The binder covers a surface made mostly of β-strands on a bacterial DUF6504 domain-containing protein, where aromatic and aliphatic side chains lie among polar ones. All structures and binding effects here are model predictions, and none is an experimental finding.

Target: MTFETIDEPIEVITYFDKKQMKPIRFRWRDRAYRVAAINGIWYDIKGRNREYHFHVATRESGSFELIYDSGDFVWKLGRVCLDD

Starting nanobody: QVQLQESGGGLVQAGGSLRLSCAASGSIANANNMGWYRQAPGKEREFVATIFRDGGPFYADSVKGRFTISRDNAKNTVYLQMNSLKPEDTAVYYCAVNLRSDDDPFNFDFYWGQGTQVTVSS

Predicted structure:
């Protein structure tokens, strides 16, 4: 299993319920990915903002770290492992 | 339901080491990540480290290279080895576990320990 750091902005369809925020689909380099499971969540505090990290598995294979910054309302792709 | 108990905290001089343990009293078979957070007086709880069942660890920048997280699934335990401790590492350290719901892969429950005090003096 090999993780690579990508650190690129991405577009994410995000679902908000009363309990938690959930990424459900994202686009990276013109390819769409469907989140199949959220395998881990952690957050860090950056000043007034929280940076939420979602480690996800996708239906298109691979593991992705999706990162949401609550201060500027953007998502980025962090680390990626394409080896199933 | 999982209950978490931290141990291993204490008073140590700057440059010293401590090893924290977090024992779970319920099944953690569904836990995908276990981790540590810390909270200093007057500050918000901040991330320290997390480790996945089948993935490498992730660390906050402030502890990378000094702290090592590990887990022993057979003992339902996660560890944090803290080396080269600094006064700014002084905080209550909390263990956290994310359990995935059996029926919905998008739902998680966070379980938190009671915390263990780490104090680093100069």
């Amino acid at each position: 299993m090999t993780f690579e750091t990508i650190d690129e902005p991405i577009e994410v369809i995000t679902y908000f319920d009363k309990k938690q925020m959930k990424p459900i689909r994202f686009r990276w380099r013109d390819r769409a990915y469907r989140v199949a499971a959220i395998n881990g969540i952690w957050y860090d505090i950056k000043g007034r903002n929280r940076e939420y990290h979602f480690h996800v598995a996708t239906r298109e294979s691979g593991s992705f770290e999706l990162i949401y910054d609550s201060g500027d309302f953007v998502w980025k792709l962090g680390r990626v492992c394409l080896d199933d | 339901q999982v209950q978490l108990q931290e141990s291993g905290g204490g008073l140590v001089q700057a440059g010293g080491s401590l090893r924290l343990s977090c024992a779970a009293s319920g099944s953690i078979a569904n836990a995908n990540n276990m981790g540590w957070y810390r909270q200093a007086p007057g500050k918000e709880r901040e991330f320290v480290a997390t480790i996945f069942r089948d993935g490498g660890p992730f660390y906050a920048d402030s502890v990378k290279g000094r702290f090592t997280i590990s887990r022993d699934n057979a003992k339902n335990t996660v560890y944090l080895q803290m080396n080269s401790l600094k006064p700014e590492d002084t905080a209550v350290y909390y263990c956290a576990v994310n359990l995935r719901s059996d029926d919905d892969p998008f739902n998680f429950d966070f379980y938190w320990g009671q915390g263990t005090q780490v104090t680093v003096s100069s």

Residues are numbered sequentially along each chain, not by an antibody scheme. Every swap is in the binder, and each trial is compared with the working design, the best so far.

Q: In CDR2, F52 rests against target W42 and H55. Is predicted binding gained or reduced with F52V?

A: Gained, by a wide margin. Valine keeps both partners and adds target N39 and G40, while binder P57 and F58 reach target R79 and E65, respectively. The smaller side chain probably lets the loop sit closer. F52V enters the working design.

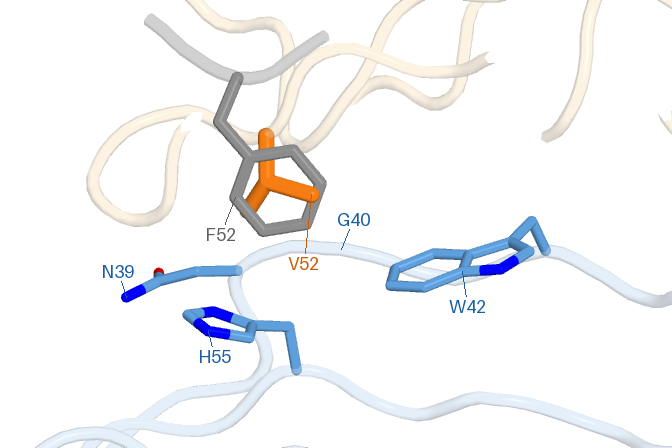
F52V beside target N39, G40, W42 and H55, with the old side chain gray, the new one orange and target residues blue. Throughout, dashed lines are the polar contacts of just the one model drawn; the text counts only contacts that most of the models share.

Q: V52 lies on target N39, G40, W42 and H55, and F58 on W42, H55, E65 and R79. In CDR3, N107 hydrogen-bonds to target K22, while N30 in CDR1 has no lasting partner. Is predicted binding preserved in N30G/V52Q/F58Y/N107G?

A: No, it is greatly reduced. Q52 keeps only target H55, Y58 loses H55, and G107 lets go of K22. Polar glutamine may suit the W42 surface poorly, but no swap is isolated.

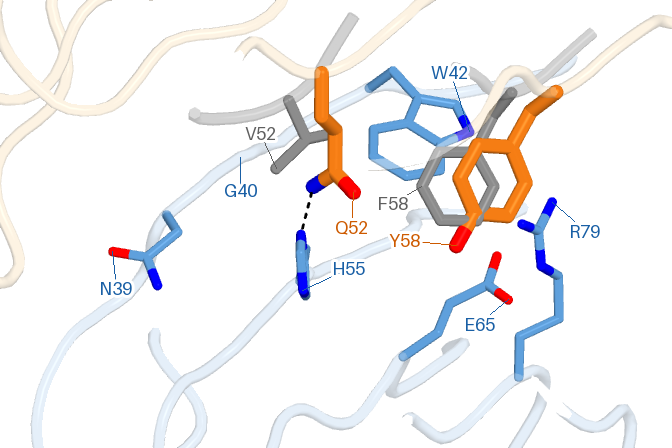
F58Y and V52Q with target N39, G40, W42, H55, E65 and R79.

Q: N33 in CDR1 sits against target G40 and hydrogen-bonds to the backbone of I41. With N33V, would the modelled binder hold on more firmly?

A: No, far less firmly. Valine touches target G40 and W42, but its side chain cannot hydrogen-bond. The strand's backbone apparently needs a polar partner here.

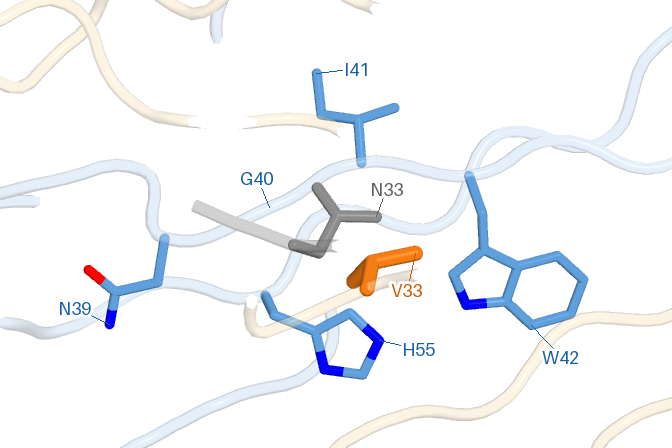
N33V with target N39, G40, I41, W42 and H55.

Q: G55 grazes target F3 and H55, and F58 covers W42, H55, E65 and R79. In CDR3, F110 leans on target I41 and D109 has no stable contact. Does G55T/F58W/D109T/F110L strengthen or weaken the predicted complex?

A: It weakens it. T55 settles against target F3 and H55, and W58 adds a hydrogen bond to E65, but L110 leaves I41 and binder R100 loses its bond to the target I38 backbone. The cause cannot be assigned to one swap.

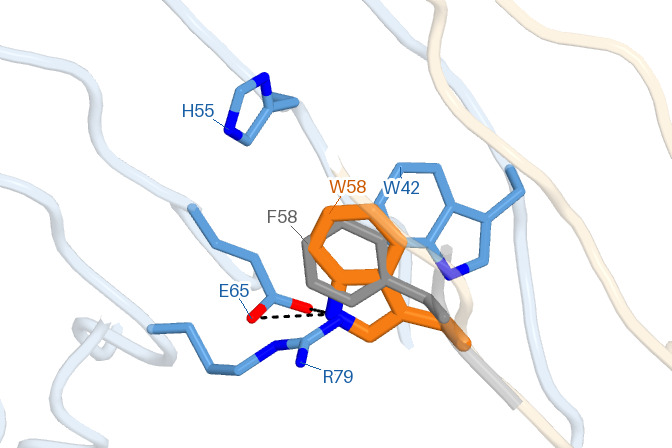
F58W with target W42, H55, E65 and R79.

Q: N98, at the base of CDR3, only brushes target I41. Suppose I order N98E: is it expected to bind better or worse?

A: Much worse. No reliable bound arrangement emerges, so the new contacts are unknown. Burying a charge beside a hydrophobic residue is a plausible cost.

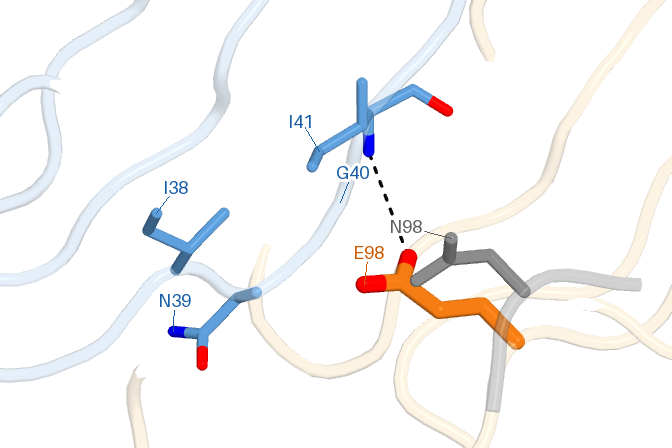
N98E with target I38, N39, G40 and I41.

Q: V52 contacts target N39, G40, W42 and H55. G55 skims target F3 and H55, G56 skims R79, and F108 in CDR3 lies against Q20, K22 and I41. Is predicted binding gained or reduced with V52I/G55L/G56S/F108Y?

A: Reduced. L55 reaches target M1, F3 and H55, and Y108 bonds to the M21 backbone, but I52 retains only H55 and S56 has no steady partner. Added bulk may displace CDR2, though the swaps are not separated here.

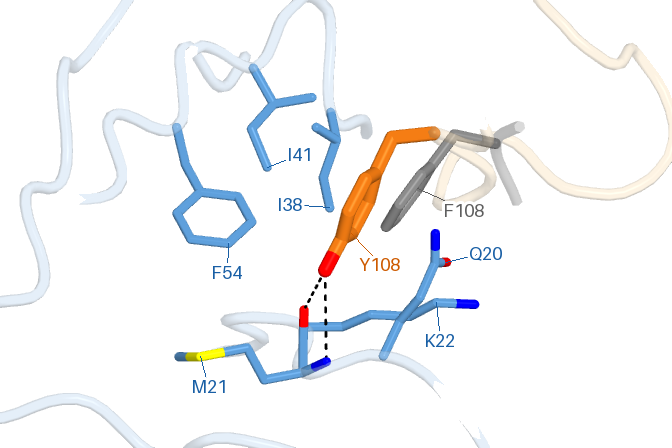
F108Y with target Q20, M21, K22, I38, I41 and F54.

Q: Is predicted binding preserved with F108Y alone, which replaces the ring on target Q20, K22 and I41?

A: Yes, essentially preserved. Tyrosine keeps those partners, adds target I38 and F54, and bonds to the M21 backbone, while binder F106 loses its bond to K22. Gains and losses may cancel, which suggests the previous drop involved the CDR2 swaps. The working design keeps F108.

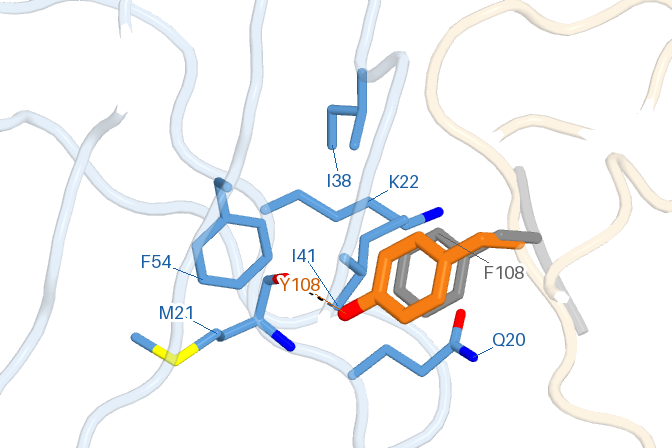
F108Y alone, with target Q20, M21, K22, I38, I41 and F54.

Q: Had N33L replaced the asparagine that meets target G40 and the I41 backbone, would the predicted hold be firmer?

A: No, it would be far looser, with no dependable placement on the target. Leucine is close to asparagine in size but, like valine, lacks its amide, again pointing to the hydrogen bond.

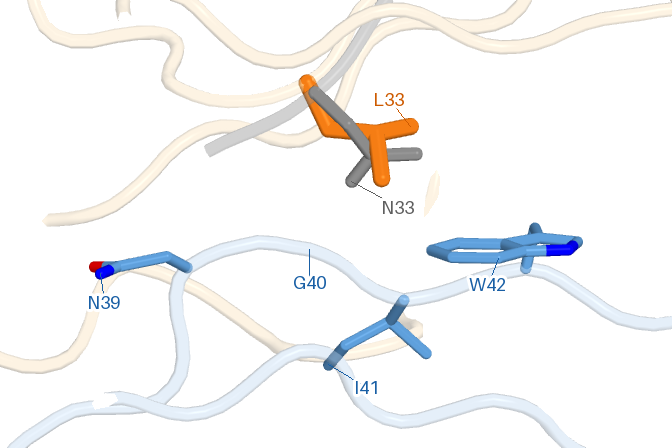
N33L laid onto the earlier design's pose, with target N39, G40, I41 and W42.

Q: G55 in CDR2 makes only glancing contact with target F3 and H55. Does G55Q strengthen or weaken the modelled complex?

A: It weakens it. Glutamine packs against both and hydrogen-bonds to target H55 and S63, yet binder V52, R100 and F108 each give up contact elsewhere. Glycine may permit a loop shape that side chains disturb, consistent with the threonine and leucine variants.

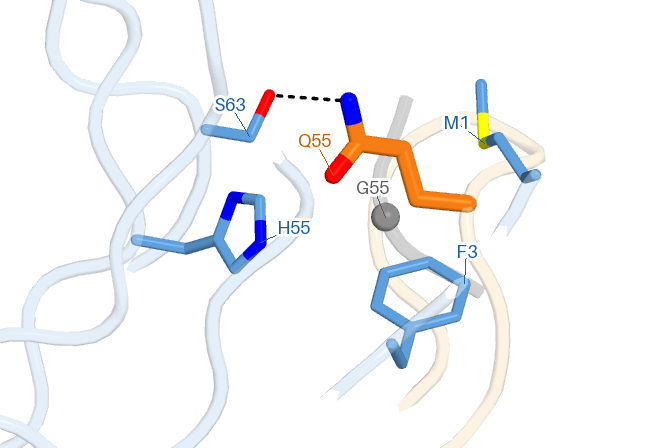
G55Q with target M1, F3, H55 and S63.

Q: F110 rests on target I41. If I order F110Y, should I expect better or worse binding?

A: Worse; predicted binding drops. Tyrosine stays on target I41 and adds a hydrogen bond to its backbone, so the contacts do not explain the loss.

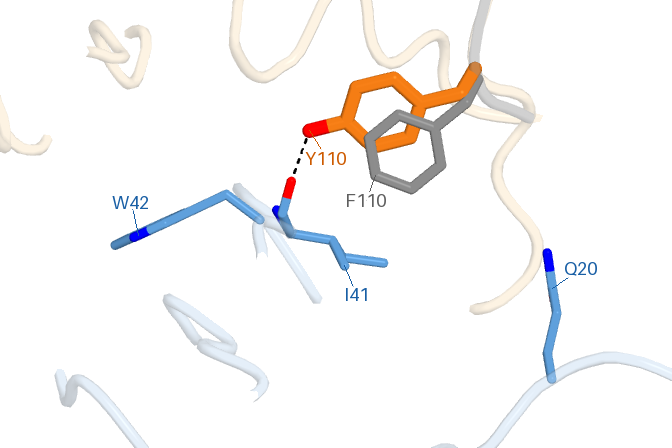
F110Y with target Q20, I41 and W42.

Q: F58 spans target W42, H55, E65 and R79. Is predicted binding gained or reduced with F58W alone?

A: Sharply reduced. Tryptophan reaches target F3 but leaves E65, and binder P57 loses its backbone bond to R79. The larger ring probably shifts CDR2 out of place.

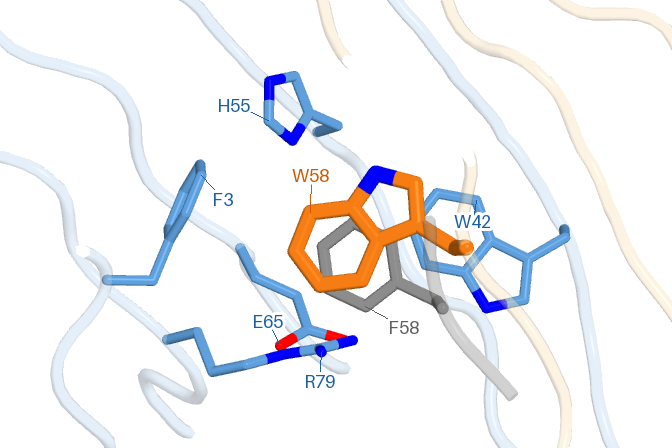
F58W with target F3, W42, H55, E65 and R79.

Q: F58 covers that same patch, N107 bonds to target K22, F110 touches I41, and S101 in CDR3 has no regular partner. Is predicted binding preserved in F58Y/S101P/N107G/F110I?

A: Preserved and improved. Y58 keeps the patch and hydrogen-bonds to target H55, and binder D54 bonds to N39. G107 only grazes target K22, while P101 and I110 make no lasting contact. The hydroxyl may help, or proline may stiffen CDR3, but neither is isolated, and F58Y/N107G also appeared in a losing variant. All four swaps join the working design.

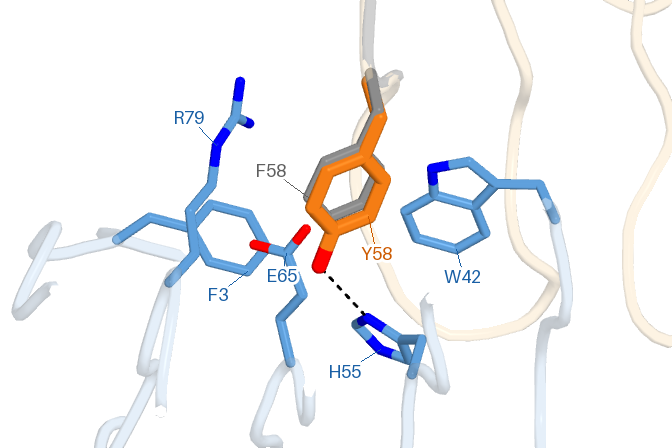
F58Y with target F3, W42, H55, E65 and R79.

Q: R53 in CDR2 lies against target N39, and Y58 against W42, H55, E65 and R79. In CDR3, F106 covers target V35, A36 and I38, and F108 covers Q20, K22 and I41. Would R53S/Y58M/F106V/F108T give a firmer predicted hold?

A: No, a much weaker one. S53 makes a backbone bond with target N39, but M58 keeps only W42 and R79, V106 touches only K22, and T108 only I41. Removing the aromatic rings together probably strips away too much buried surface.

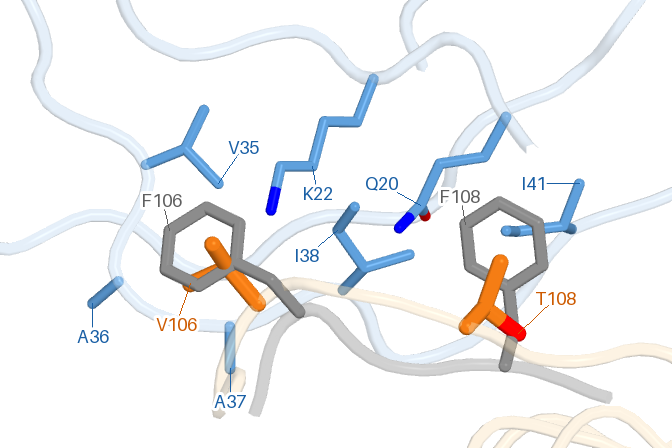
F106V and F108T with target Q20, K22, V35, A36, A37, I38 and I41.

Q: T50 in CDR2 touches target W42. In CDR3, R100 hydrogen-bonds to target N39 and the I38 backbone, F108 lies on Q20, K22 and I41, and D109 brushes Q20. Does T50V/R100F/F108T/D109N strengthen or weaken the predicted complex?

A: It weakens it greatly. V50 stays on target W42, but F100 trades arginine's bonds for contact with I41, T108 merely bonds to Q20, and N109 has no steady partner. Binder P105 also leaves target A37 and I38. CDR3 seems to lose its footing, though the blame cannot be divided.

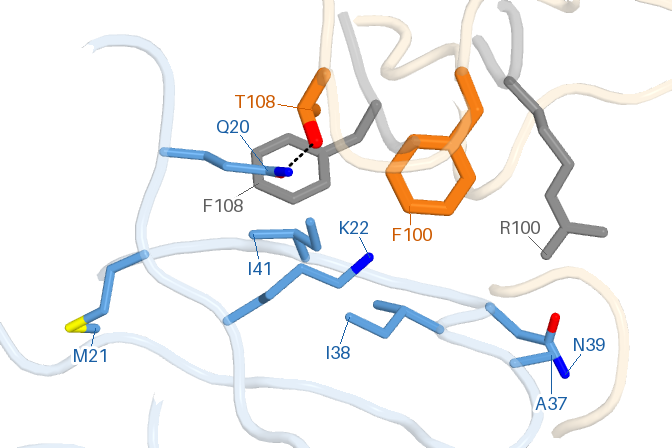
F108T and R100F with target Q20, M21, K22, A37, I38, N39 and I41.

Q: V52 now sits against target W42 and H55. Would an order for V52H bring a better or worse binder, by prediction?

A: Far worse, and no trustworthy complex is obtained. Histidine is both larger and more polar than valine, probably a poor match for this tight spot.

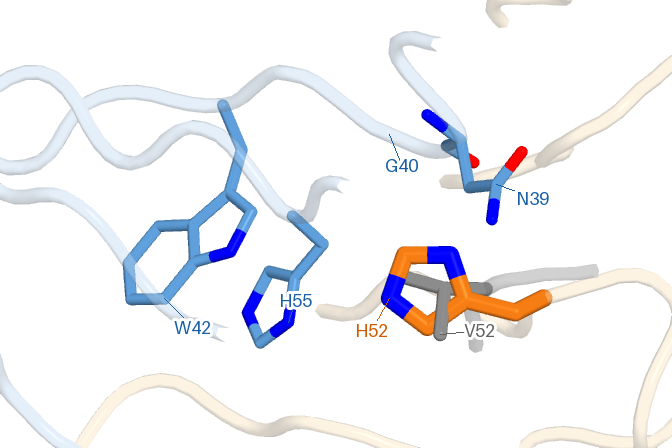
V52H with target N39, G40, W42 and H55.

Q: P57 in CDR2 hydrogen-bonds through its backbone to target R79. Is predicted binding gained or reduced with P57T?

A: Gained. Threonine keeps that bond, binder V52 regains target G40, and binder D54 gives up its bond to N39 while packing against H55. Releasing proline's constraint may let the loop settle better. P57T is carried forward.

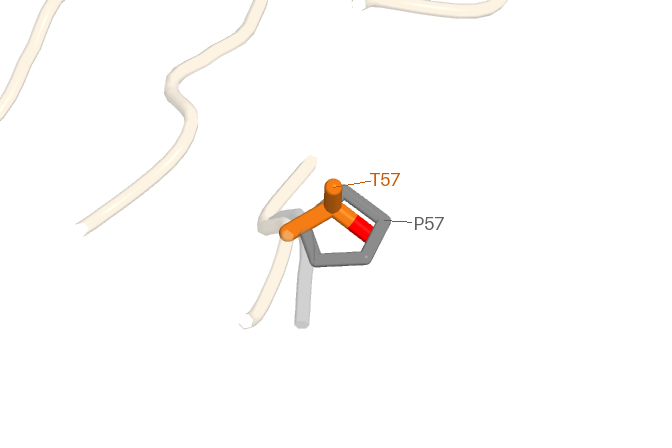
P57T, with no target residue near enough to be drawn.

Q: V52 contacts target G40, W42 and H55, whereas N30, P101 and I110 have no stable partners. Is predicted binding preserved in N30G/V52N/P101T/I110Q?

A: No, it falls steeply, and the binder shifts on the target. N52 loses its partners, Q110 meets target W42 and Y43, and binder N33 and Y37 leave G40 and Y43, respectively. Losing the nonpolar valine may contribute, but it is one of several changes.

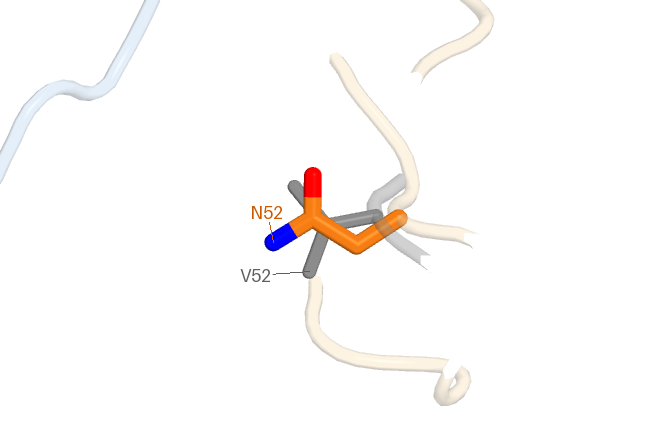
V52N, with the old binder laid onto the new pose and no target residue near enough to be drawn.

Q: F106 lies over target V35, A36 and I38, and its backbone bonds to K22. With F106Y, would the modelled binder grip more firmly?

A: No, about as firmly as before. Tyrosine bonds to the backbones of target V35 and A36 but loses I38, plausibly an even trade. The working design keeps F106.

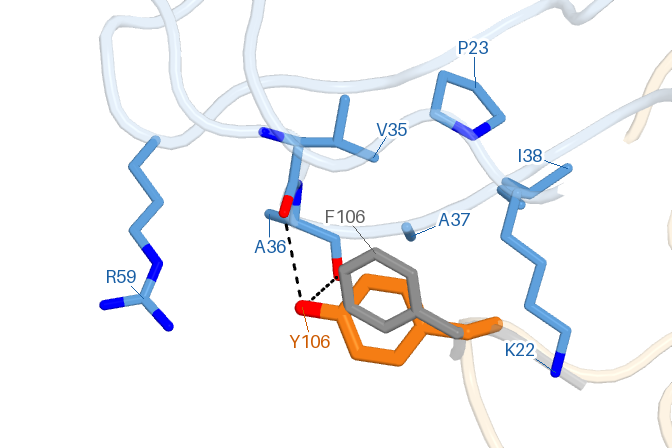
F106Y with target K22, P23, V35, A36, A37, I38 and R59.

Q: V52 rests on target G40, W42 and H55, while N30 and M34 in CDR1 and P101 in CDR3 have no lasting target contact. Does N30G/M34V/V52F/P101S strengthen or weaken the predicted complex?

A: It weakens it considerably. F52 touches the same residues, but binder R53 leaves target N39 and binder D54 loses its bond to H55, despite new salt bridges from CDR3. Crowding by phenylalanine would fit the first trial, although the other swaps may share the cost.

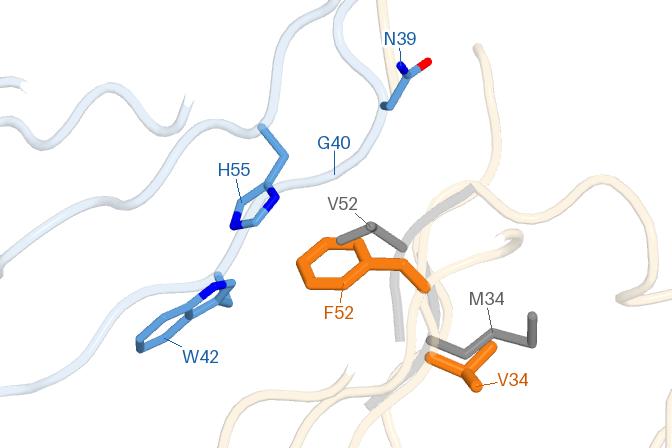
V52F and M34V with target N39, G40, W42 and H55.

The best design overall carries F52V/P57T/F58Y/S101P/N107G/F110I. It is predicted to bind far better than the starting nanobody, with a confidently modelled interface.

Final sequence: QVQLQESGGGLVQAGGSLRLSCAASGSIANANNMGWYRQAPGKEREFVATIVRDGGTYYADSVKGRFTISRDNAKNTVYLQMNSLKPEDTAVYYCAVNLRPDDDPFGFDIYWGQGTQVTVSS

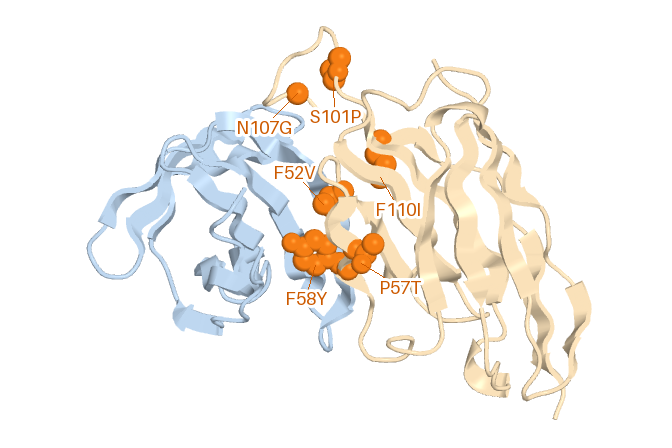
The final complex, with the target pale blue, the binder pale orange and side chains that differ from the start as orange spheres.

The predictions favor a binder that covers target W42 and H55 closely and satisfies the backbone around I38 to I41. In CDR2, that means a small nonpolar valine at 52, glycine at 55, threonine over proline at 57, and phenylalanine or tyrosine at 58. Binder N33 supplies an amide for the target I41 backbone, and R100 bonds to target I38 and N39. Phenylalanine or tyrosine suits binder 106 and 108, over target V35 to I38 and Q20, K22 and I41, though smaller residues were tried only alongside other swaps. Framework Y37, F47 and W112, never varied, cover target W42 to D44.

The predictions argue against bulky or polar residues at binder 52, aliphatic ones at 33, glutamine at 55, tryptophan at 58, glutamate at 98 and tyrosine at 110. An added hydrogen bond alone is no sign of tighter predicted binding; how the whole loop fits appears to matter more.